Design review of a minibinder against Campylobacterales thioredoxin

The starting design was a 68-residue helical minibinder, modelled against thioredoxin from Campylobacterales, with its first and third helices forming most of the interface.

Target sequence: MALMALTEENFEKTIADNEIVIIDFWATWCGPCKQYGPIFERIAENVTDITFAKINTDEQQQLAAQFQIRSIPTTVVMKDEIVVFQQEGVLFHEKLLDIAEKAQALDMDMVRETIAKQEAAAQQ

Starting design: QDSDDESWAKPSRRMRRIMRLYRLVMEAMREKIREYLRRRGLPDDEDTVAEFMNGFSILDFLEEIEDD

Backbone model:
């Protein structure tokens, strides 16, 4: 079972211990989140080599602020402790599955090279 | 003076690194979206780029590398 609740207490360990983490930022008052939750949970059951997690934004306001969450639901994908995807709104089954598969295939050496290029440009 | 510390935890060094790297990835994505828009003859103003950012990601960037 790869679905879990993320909090400030377990966030850093979770991303350190798991290559790919996909996060659903949600709240109980959020109507669209009720539609998204079951979709997210279904994909989590079928894609067992990815850690799927939920952040309750009412309970974890600091995490939400750090990720600059402005609307919910929002999906964030992290690989090797790097955020590689963030999208507001409900991700239906085919899209969320596609995102999961692309994250698995993502070449992190290329991502790190891209980051280094951007960092060098900012410093100059 | 009262402390400026909030009741919520301050970002750790690791969290600050994560958010810095995130900003760098997002800027790289903005540049790729601008290139995409220019190739199609579309406006590359900030509002148009922001609209496309919600539909594009570094994941899509790697898919397009093979074609470029």
């Amino acid at each position: 079972m790869a679905l879990m609740a993320l909090t400030e207490e377990n966030f850093e360990k979770t991303i350190a211990d798991n290559e790919i983490v996909i996060i659903d930022f949600w709240a109980t008052w959020c109507g669209p989140c009720k539609q998204y939750g079951p979709i997210f949970e279904r994909i989590a059951e079928n894609v067992t080599d990815i850690t799927f997690a939920k952040i309750n934004t009412d309970e974890q306001q600091q995490l939400a602020a750090q990720f600059q969450i402005r609307s919910i639901p929002t999906t964030v994908v992290m690989k090797d402790e790097i955020v590689v995807f963030q999208q507001e709104g409900v991700l239906f089954h085919e899209k969320l599955l596609d995102i999961a598969e692309k994250a698995q295939a993502l070449d992190m050496d290329m991502v790190r090279e891209t980051i280094a290029k951007q960092e060098a440009a900012a410093q100059q | 003076q009262d402390s400026d510390d909030e009741s919520w935890a301050k970002p750790s060094r690791r969290m600050r690194r994560i958010m810095r790297l995130y900003r760098l990835v997002m800027e790289a994505m903005r540049e790729k979206i601008r290139e995409y828009l220019r190739r199609r003859g579309l406006p590359d103003d900030e509002d148009t780029v922001a609209e496309f950012m919600n539909g594009f990601s570094i994941l899509d960037f790697l898919e397009e590398i093979e074609d470029d």

In the binder's first helix, Met15 and Met19 lay against target Phe11 and Phe67 respectively, Leu24 and Val25 met target Ile115, and Arg14 and Arg20 formed salt bridges with target Glu81 and Glu119. In the third helix, Ile58, Leu59 and Leu62 covered a hydrophobic patch that included target Val84, Leu106, Met110 and Val111, while Asp60 paired with target Lys102.

All structures and outcomes here were computed, with each model judged at its interface, and none was measured. Every change was made in the binder, and each variant was compared with the parent sequence, the best design up to that point.

1. Changing Ser3 to Trp, Ser7 to Val and Val25 to Leu was predicted to be helpful, and this variant became the parent sequence. Loop positions 3 and 7 had no stable target contact before or after. In the first helix, Leu25 kept valine's contact with target Ile115 and also reached Val111 and Thr114. That wider packing plausibly contributed, although it was not tested alone and contacts shifted elsewhere.

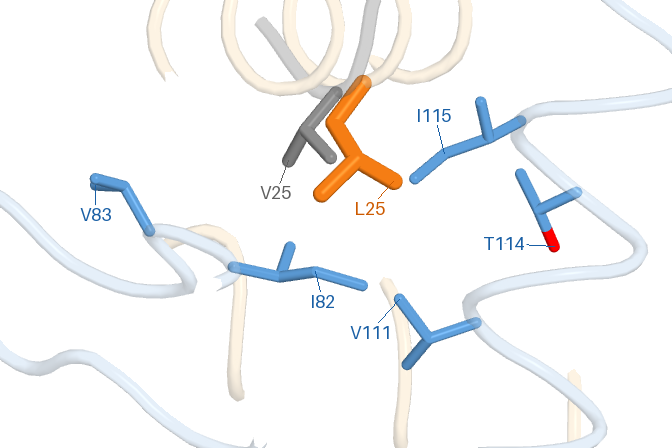
Val25 to Leu near target Val111, Thr114 and Ile115, with the old side chain gray, the new one orange and target residues blue. The close-ups each come from a single predicted structure, whose polar contacts are dashed; the text counts only contacts that most of the models share.

2. Glu27 to Gln with Ala28 to Glu was disfavored by the calculation. Both first-helix positions still touched target Gln118, and Glu28 added a hydrogen bond to it, packing against target Thr114 and a salt bridge to Lys117. However, binder Lys32 now lay near target Lys117, and binder Asp60 near target Asp98. Repulsion between these like charges may have outweighed the gains.

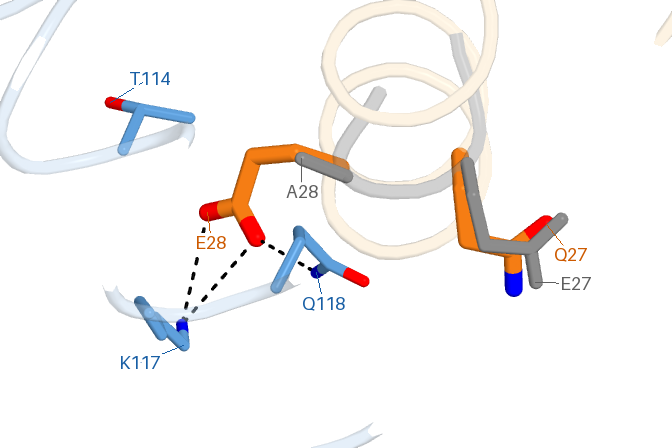
Ala28 to Glu and Glu27 to Gln, with target Thr114, Lys117 and Gln118.

3. Ala28 to Leu alone was predicted to weaken binding. Leucine met target Gln118 as alanine had, but binder Leu24, Leu25 and Glu27 lost their respective contacts with target Ile115, Thr114 and Gln118. The extra bulk probably kept this stretch of helix from sitting close.

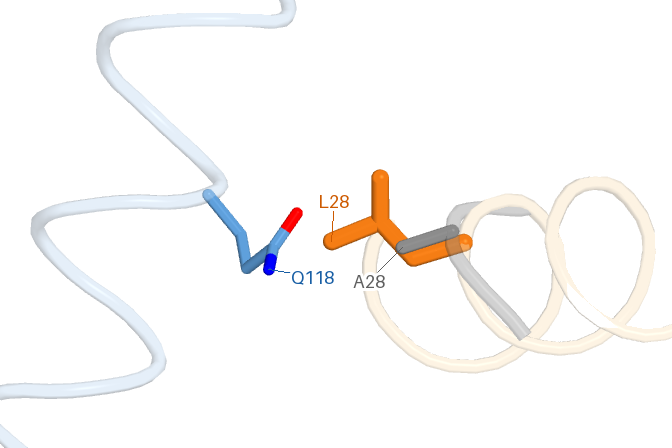
Ala28 to Leu beside target Gln118, with the old binder overlaid on the new pose.

4. Together, Trp8 to His, Met19 to Leu and Glu66 to Ile were predicted to make little difference and were not kept. In the loop, His8 hydrogen-bonded to target Gln62, which tryptophan had only grazed. Position 19 traded target Phe67 for target Gln66. In the third helix, Ile66 removed a negative charge near target Asp107 but found no stable partner. Gains and losses may have cancelled.

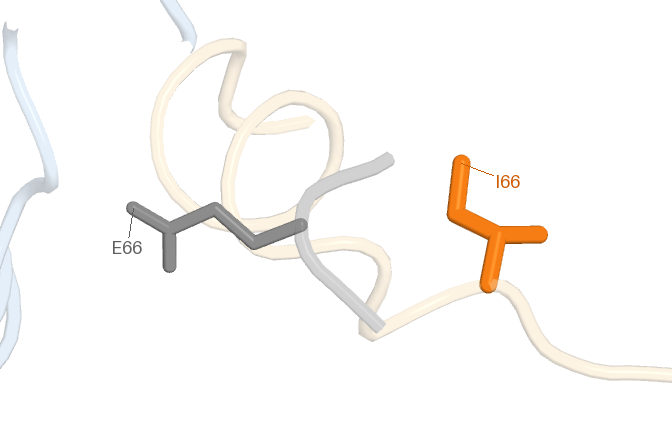
Glu66 to Ile, with the old binder overlaid on the new pose and no target residue near enough to draw.

5. The variant carrying Ile18 to Leu and Ala28 to Lys was far inferior by the score. Ile18 had rested against target Phe11 and Met78, and Ala28 against target Gln118. The new binder could not be placed reliably, so its contacts offered no explanation and neither change could be singled out.

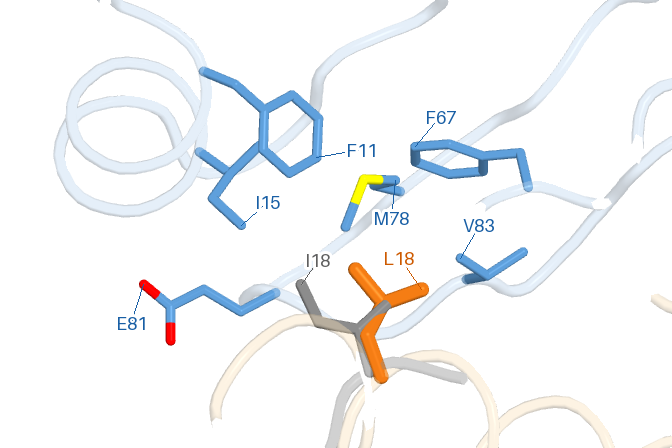
Ile18 to Leu among target Phe11, Ile15, Phe67 and Met78.

6. Ser12 to Phe, Arg20 to His and Leu62 to Glu were jointly predicted to be harmful. Phe12 exchanged a hydrogen bond to target Glu12 for packing against target Gln62 and Gln66, and His20 lost the salt bridge to target Glu119. Glu62 gave up leucine's contacts with target Leu106, Met110 and Val111 and brought a like charge near Asp107. Any of these could have contributed.

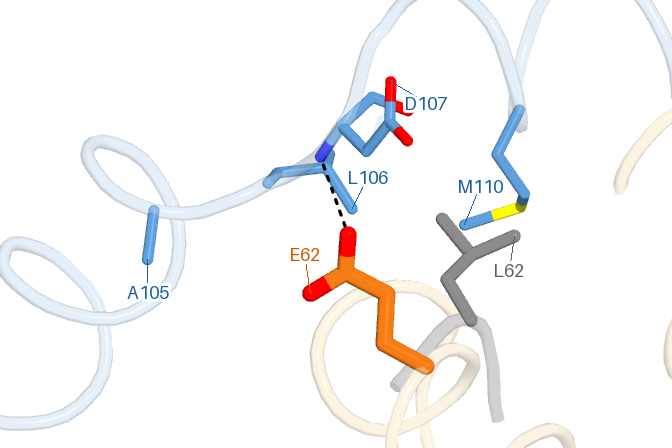
Leu62 to Glu near target Leu106, Asp107 and Met110, with the old binder overlaid on the new pose.

7. With Leu21 to Ile and Ala28 to Val, the design was predicted to bind worse. Position 21 still touched target Ile115, and Val28 reached target Thr114 as well as Gln118. As with Leu28, though, binder Leu24 lost target Ile115 and binder Leu25 lost target Thr114, again suggesting little spare room at position 28.

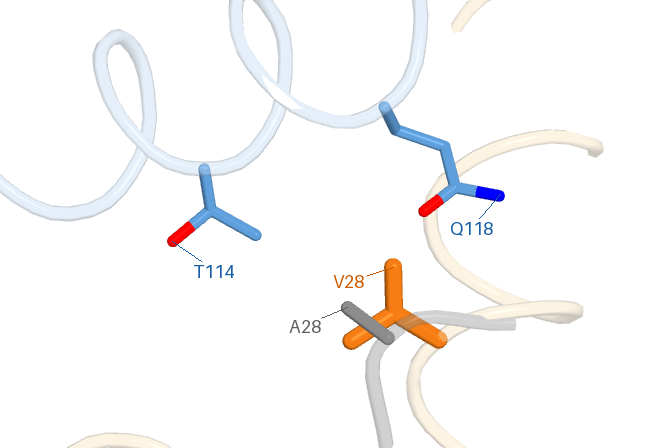
Ala28 to Val beside target Thr114 and Gln118.

8. The calculation favored Glu66 to Gln, which entered the parent sequence. Glutamate had sat near the like charge of target Asp107. The neutral amide hydrogen-bonded to the backbone of target Ala105 and Asp107 and lay against Leu106, Asp107 and Met110, while binder Glu63 gained a salt bridge to target Lys102. Isoleucine had also removed the charge, in a combination that brought no gain, so the new contacts probably mattered too.

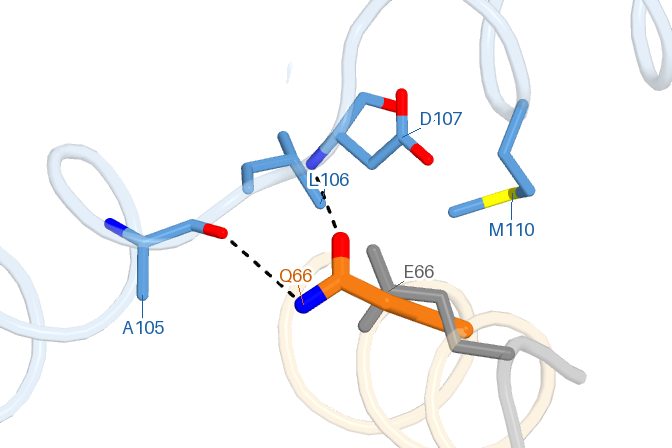
Glu66 to Gln with target Ala105, Leu106, Asp107 and Met110.

9. Tyr22 to His was predicted to be harmless but no better, and tyrosine stayed. Either ring rested against target Val83 from the first helix. Histidine added a hydrogen bond to that residue's backbone, perhaps only repaying the cost of taking polar groups out of water.

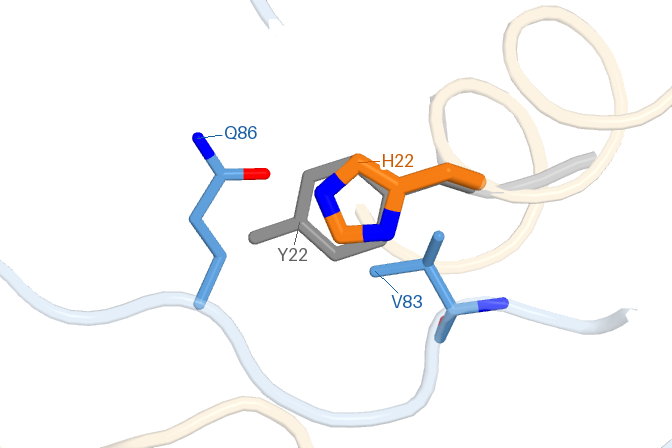
Tyr22 to His near target Val83 and Gln86.

10. Combining Ala9 to Ser with Leu59 to Arg was predicted to weaken binding. Loop position 9 had little contact to lose. Leu59 had touched target Val84, Phe85, Ile99 and Lys102, whereas arginine left the hydrophobic residues for a salt bridge with target Asp98, close to the positive Lys102. The charge pair apparently could not replace the nonpolar packing.

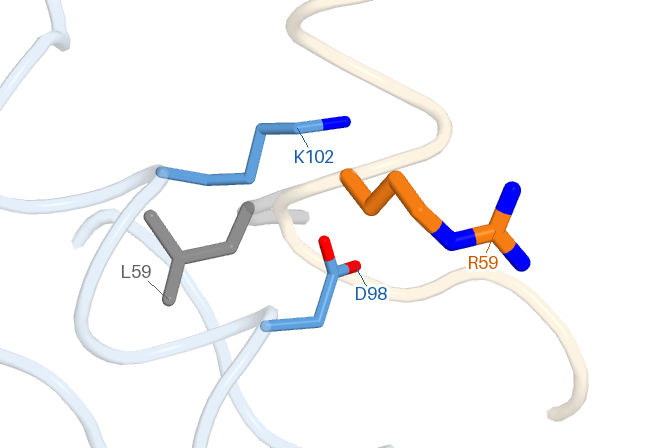
Leu59 to Arg near target Asp98 and Lys102, with the old binder overlaid on the new pose.

11. Leu59 to Asn with Glu63 to Arg was inferior by the score. The smaller, polar Asn59 touched only target Leu106, and Arg63 lost glutamate's salt bridge to target Lys102. Binder Ser57 and Gln66 also lost contacts, suggesting a looser fit along the third helix, though the two changes were not separated.

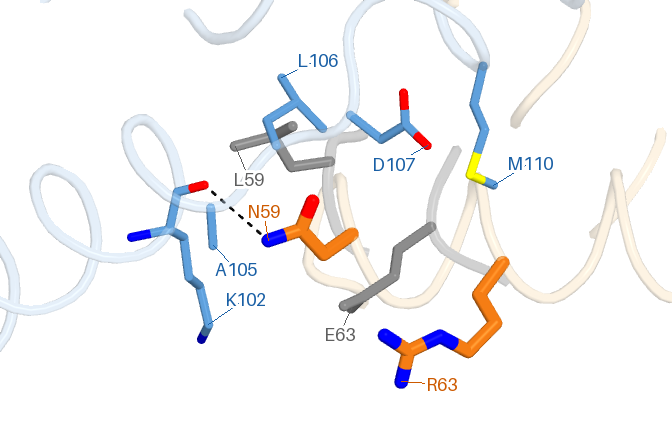
Leu59 to Asn and Glu63 to Arg near target Lys102 and Leu106, with the old binder overlaid on the new pose.

12. Leu24 to Asn plus Leu62 to Glu was predicted to bind far worse. Asn24 gained a hydrogen bond to target Glu119 but lost Ile115. Glu62 kept target Met110, lost Val84, Leu106 and Val111, and again approached the negative Asp107. Removing hydrophobic packing from both helices at once may explain the size of the drop.

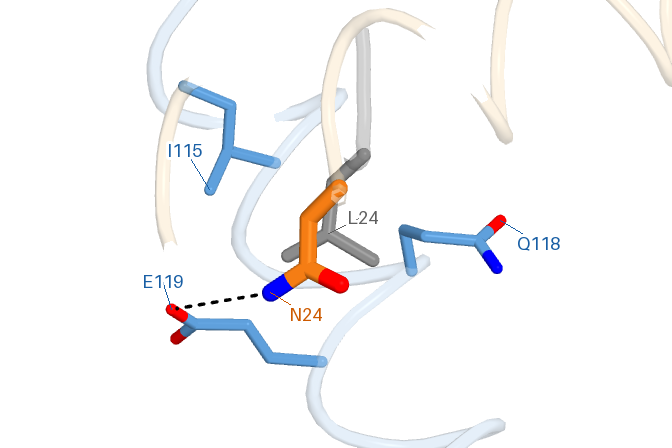
Leu24 to Asn with target Ile115, Gln118 and Glu119.

13. The variant with Asp2 to Met and Leu21 to Asn was superior by the score and became the parent sequence. Position 2 had no stable target contact in either form, and Asn21 touched target Ile115 as leucine had. A new salt bridge between binder Arg17 and target Glu81 may have helped, but the changed residues' own contacts did not explain the gain.

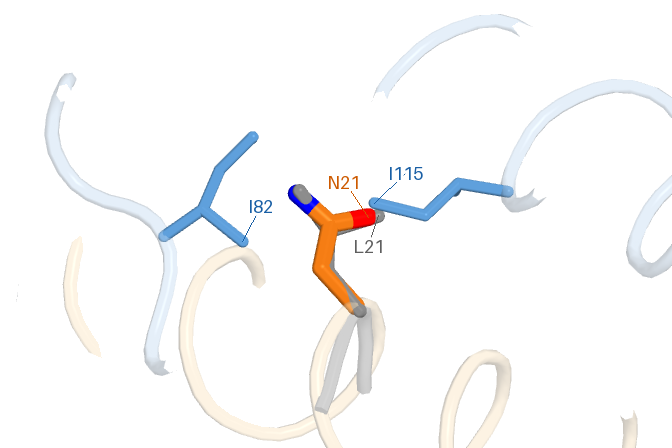
Leu21 to Asn near target Ile82 and Ile115.

14. Ile58 to Ala was predicted to be harmful. Isoleucine, at the start of the third helix, had rested against target Val84, which alanine scarcely reached. Although binder Leu59 picked up a contact with that valine, position 58 appeared to need a larger hydrophobic side chain of its own.

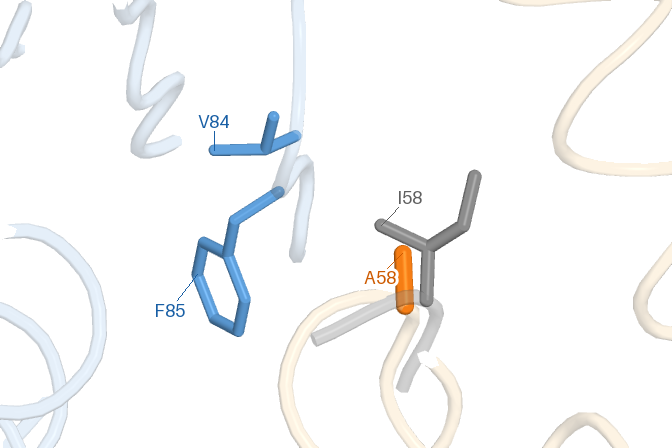
Ile58 to Ala beside target Val84 and Phe85.

15. Arg20 to Ile together with Leu62 to Arg was disfavored by the calculation. Ile20 lost the salt bridge to target Glu119, and binder Arg17 took over that partner at the expense of target Glu81. Arg62 retained only target Met110, while binder Glu63 parted from target Lys102. Variants with either charge at position 62 had now fared poorly, consistent with a need for nonpolar packing there.

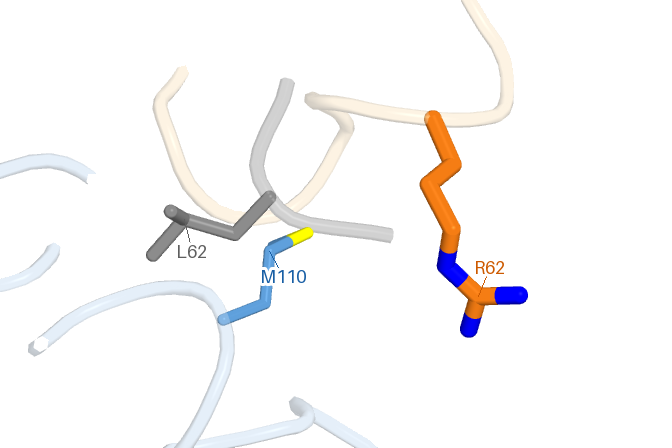
Leu62 to Arg beside target Met110, with the old binder overlaid on the new pose.

16. Ile18 to Val left predicted binding about the same and was not adopted. Valine preserved the contact with target Met78, suggesting that this first-helix site tolerated a slightly shorter branched side chain.

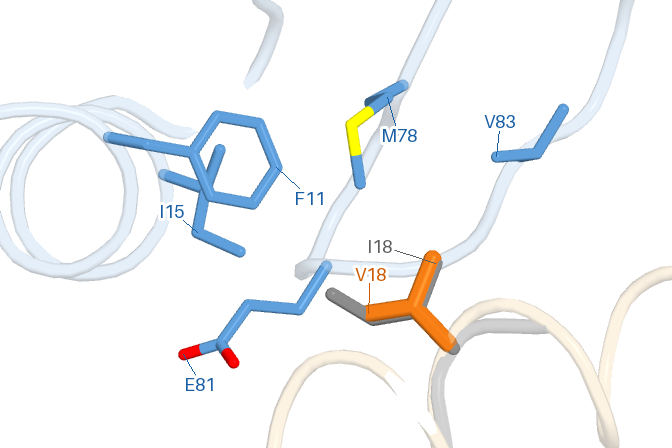
Ile18 to Val among target Phe11, Ile15, Met78 and Val83.

17. Phe56 to Met and Ile58 to Leu were together predicted to strengthen binding, and both were carried forward. Loop position 56 had no stable target contact either way, and Leu58 kept a large hydrophobic group against target Val84. Far along the chain, binder Trp3 gained contact with target Ala65. The local contacts left the improvement unexplained.

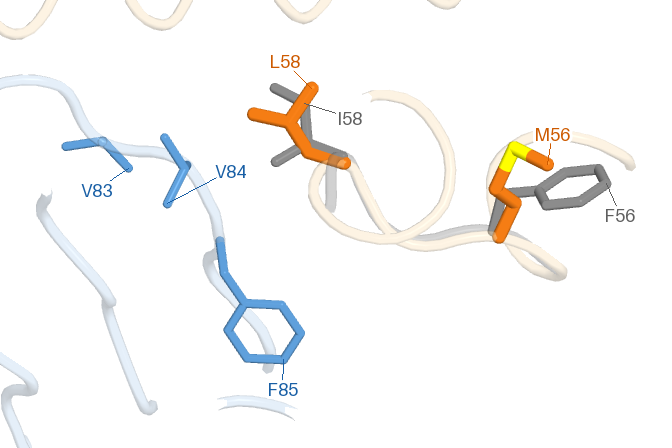
Ile58 to Leu and Phe56 to Met, with target Val83, Val84 and Phe85.

18. Glu27 to Gln with Ser57 to Thr was about level by the score, so the parent sequence stood. Gln27 still met target Gln118, and Thr57, in the loop before the third helix, still met target Phe85, as might be expected of conservative changes.

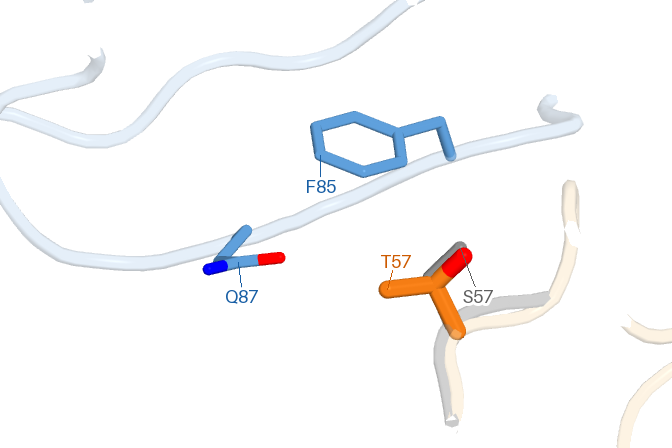
Ser57 to Thr near target Phe85 and Gln87.

19. Leu24 to Thr with Glu27 to Gln was predicted to be harmless, without a gain, and was not kept. Gln27 stayed against target Gln118. Thr24 lost target Glu119 but held Gln118 and, unlike asparagine, Ile115, possibly through its methyl group. The repeated tolerance of Gln27 pointed to Glu28 as the likelier liability in variant 2.

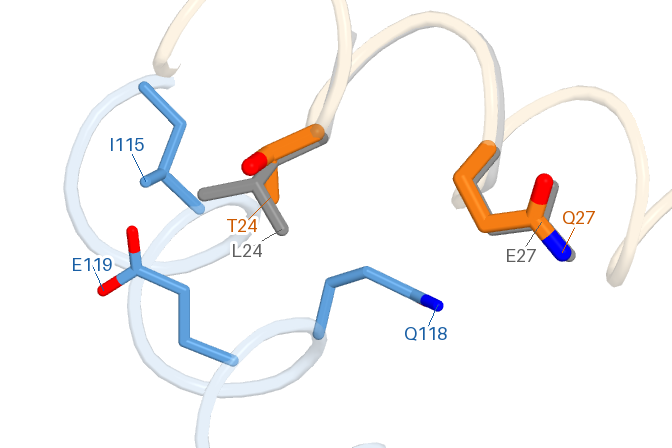
Leu24 to Thr and Glu27 to Gln, with target Ile115, Gln118 and Glu119.

The best design overall was variant 17: QMWDDEVWAKPSRRMRRIMRNYRLLMEAMREKIREYLRRRGLPDDEDTVAEFMNGMSLLDFLEEIQDD

It differed from the start by Met2, Trp3, Val7, Asn21, Leu25, Met56, Leu58 and Gln66. It was predicted to bind far better than the starting design, and its interface was modelled with confidence.

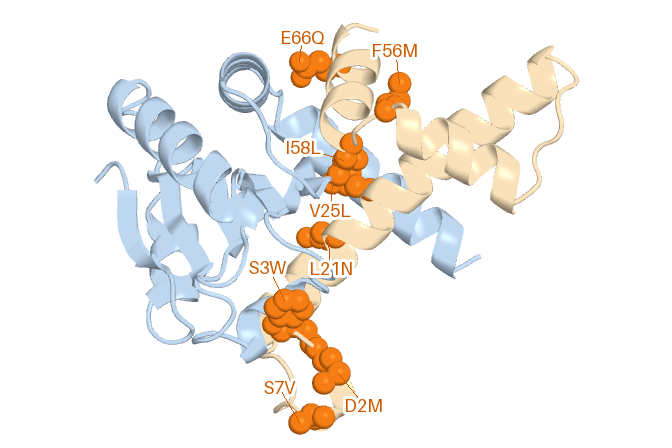
The final complex, with the target pale blue, the binder pale orange and side chains that differ from the start as orange spheres.

For this target, the predictions favored large aliphatic side chains at binder positions 58, 59 and 62, covering target Val84, Phe85, Ile99, Leu106 and Val111. Beside that patch, they favored a neutral amide at binder position 66 that could bond to the target backbone, and the best design kept Asp60 and Glu63 facing target Lys102. Along the first helix, it used Met15, Ile18 and Met19 against target Phe11, Phe67 and Met78, Leu24 and Leu25 around target Ile115, and arginines at 14, 17 and 20 opposite target glutamates. Binder Val18, His22, Thr24, Gln27 and Thr57 were tolerated.

The calculations argued most directly against enlarging binder Ala28 or shrinking position 58 to alanine. Combined changes also argued against polar or charged residues at 59 and 62. Acidic side chains near target Asp107 appeared unfavorable, as did buying a new hydrogen bond or salt bridge at the cost of hydrophobic packing.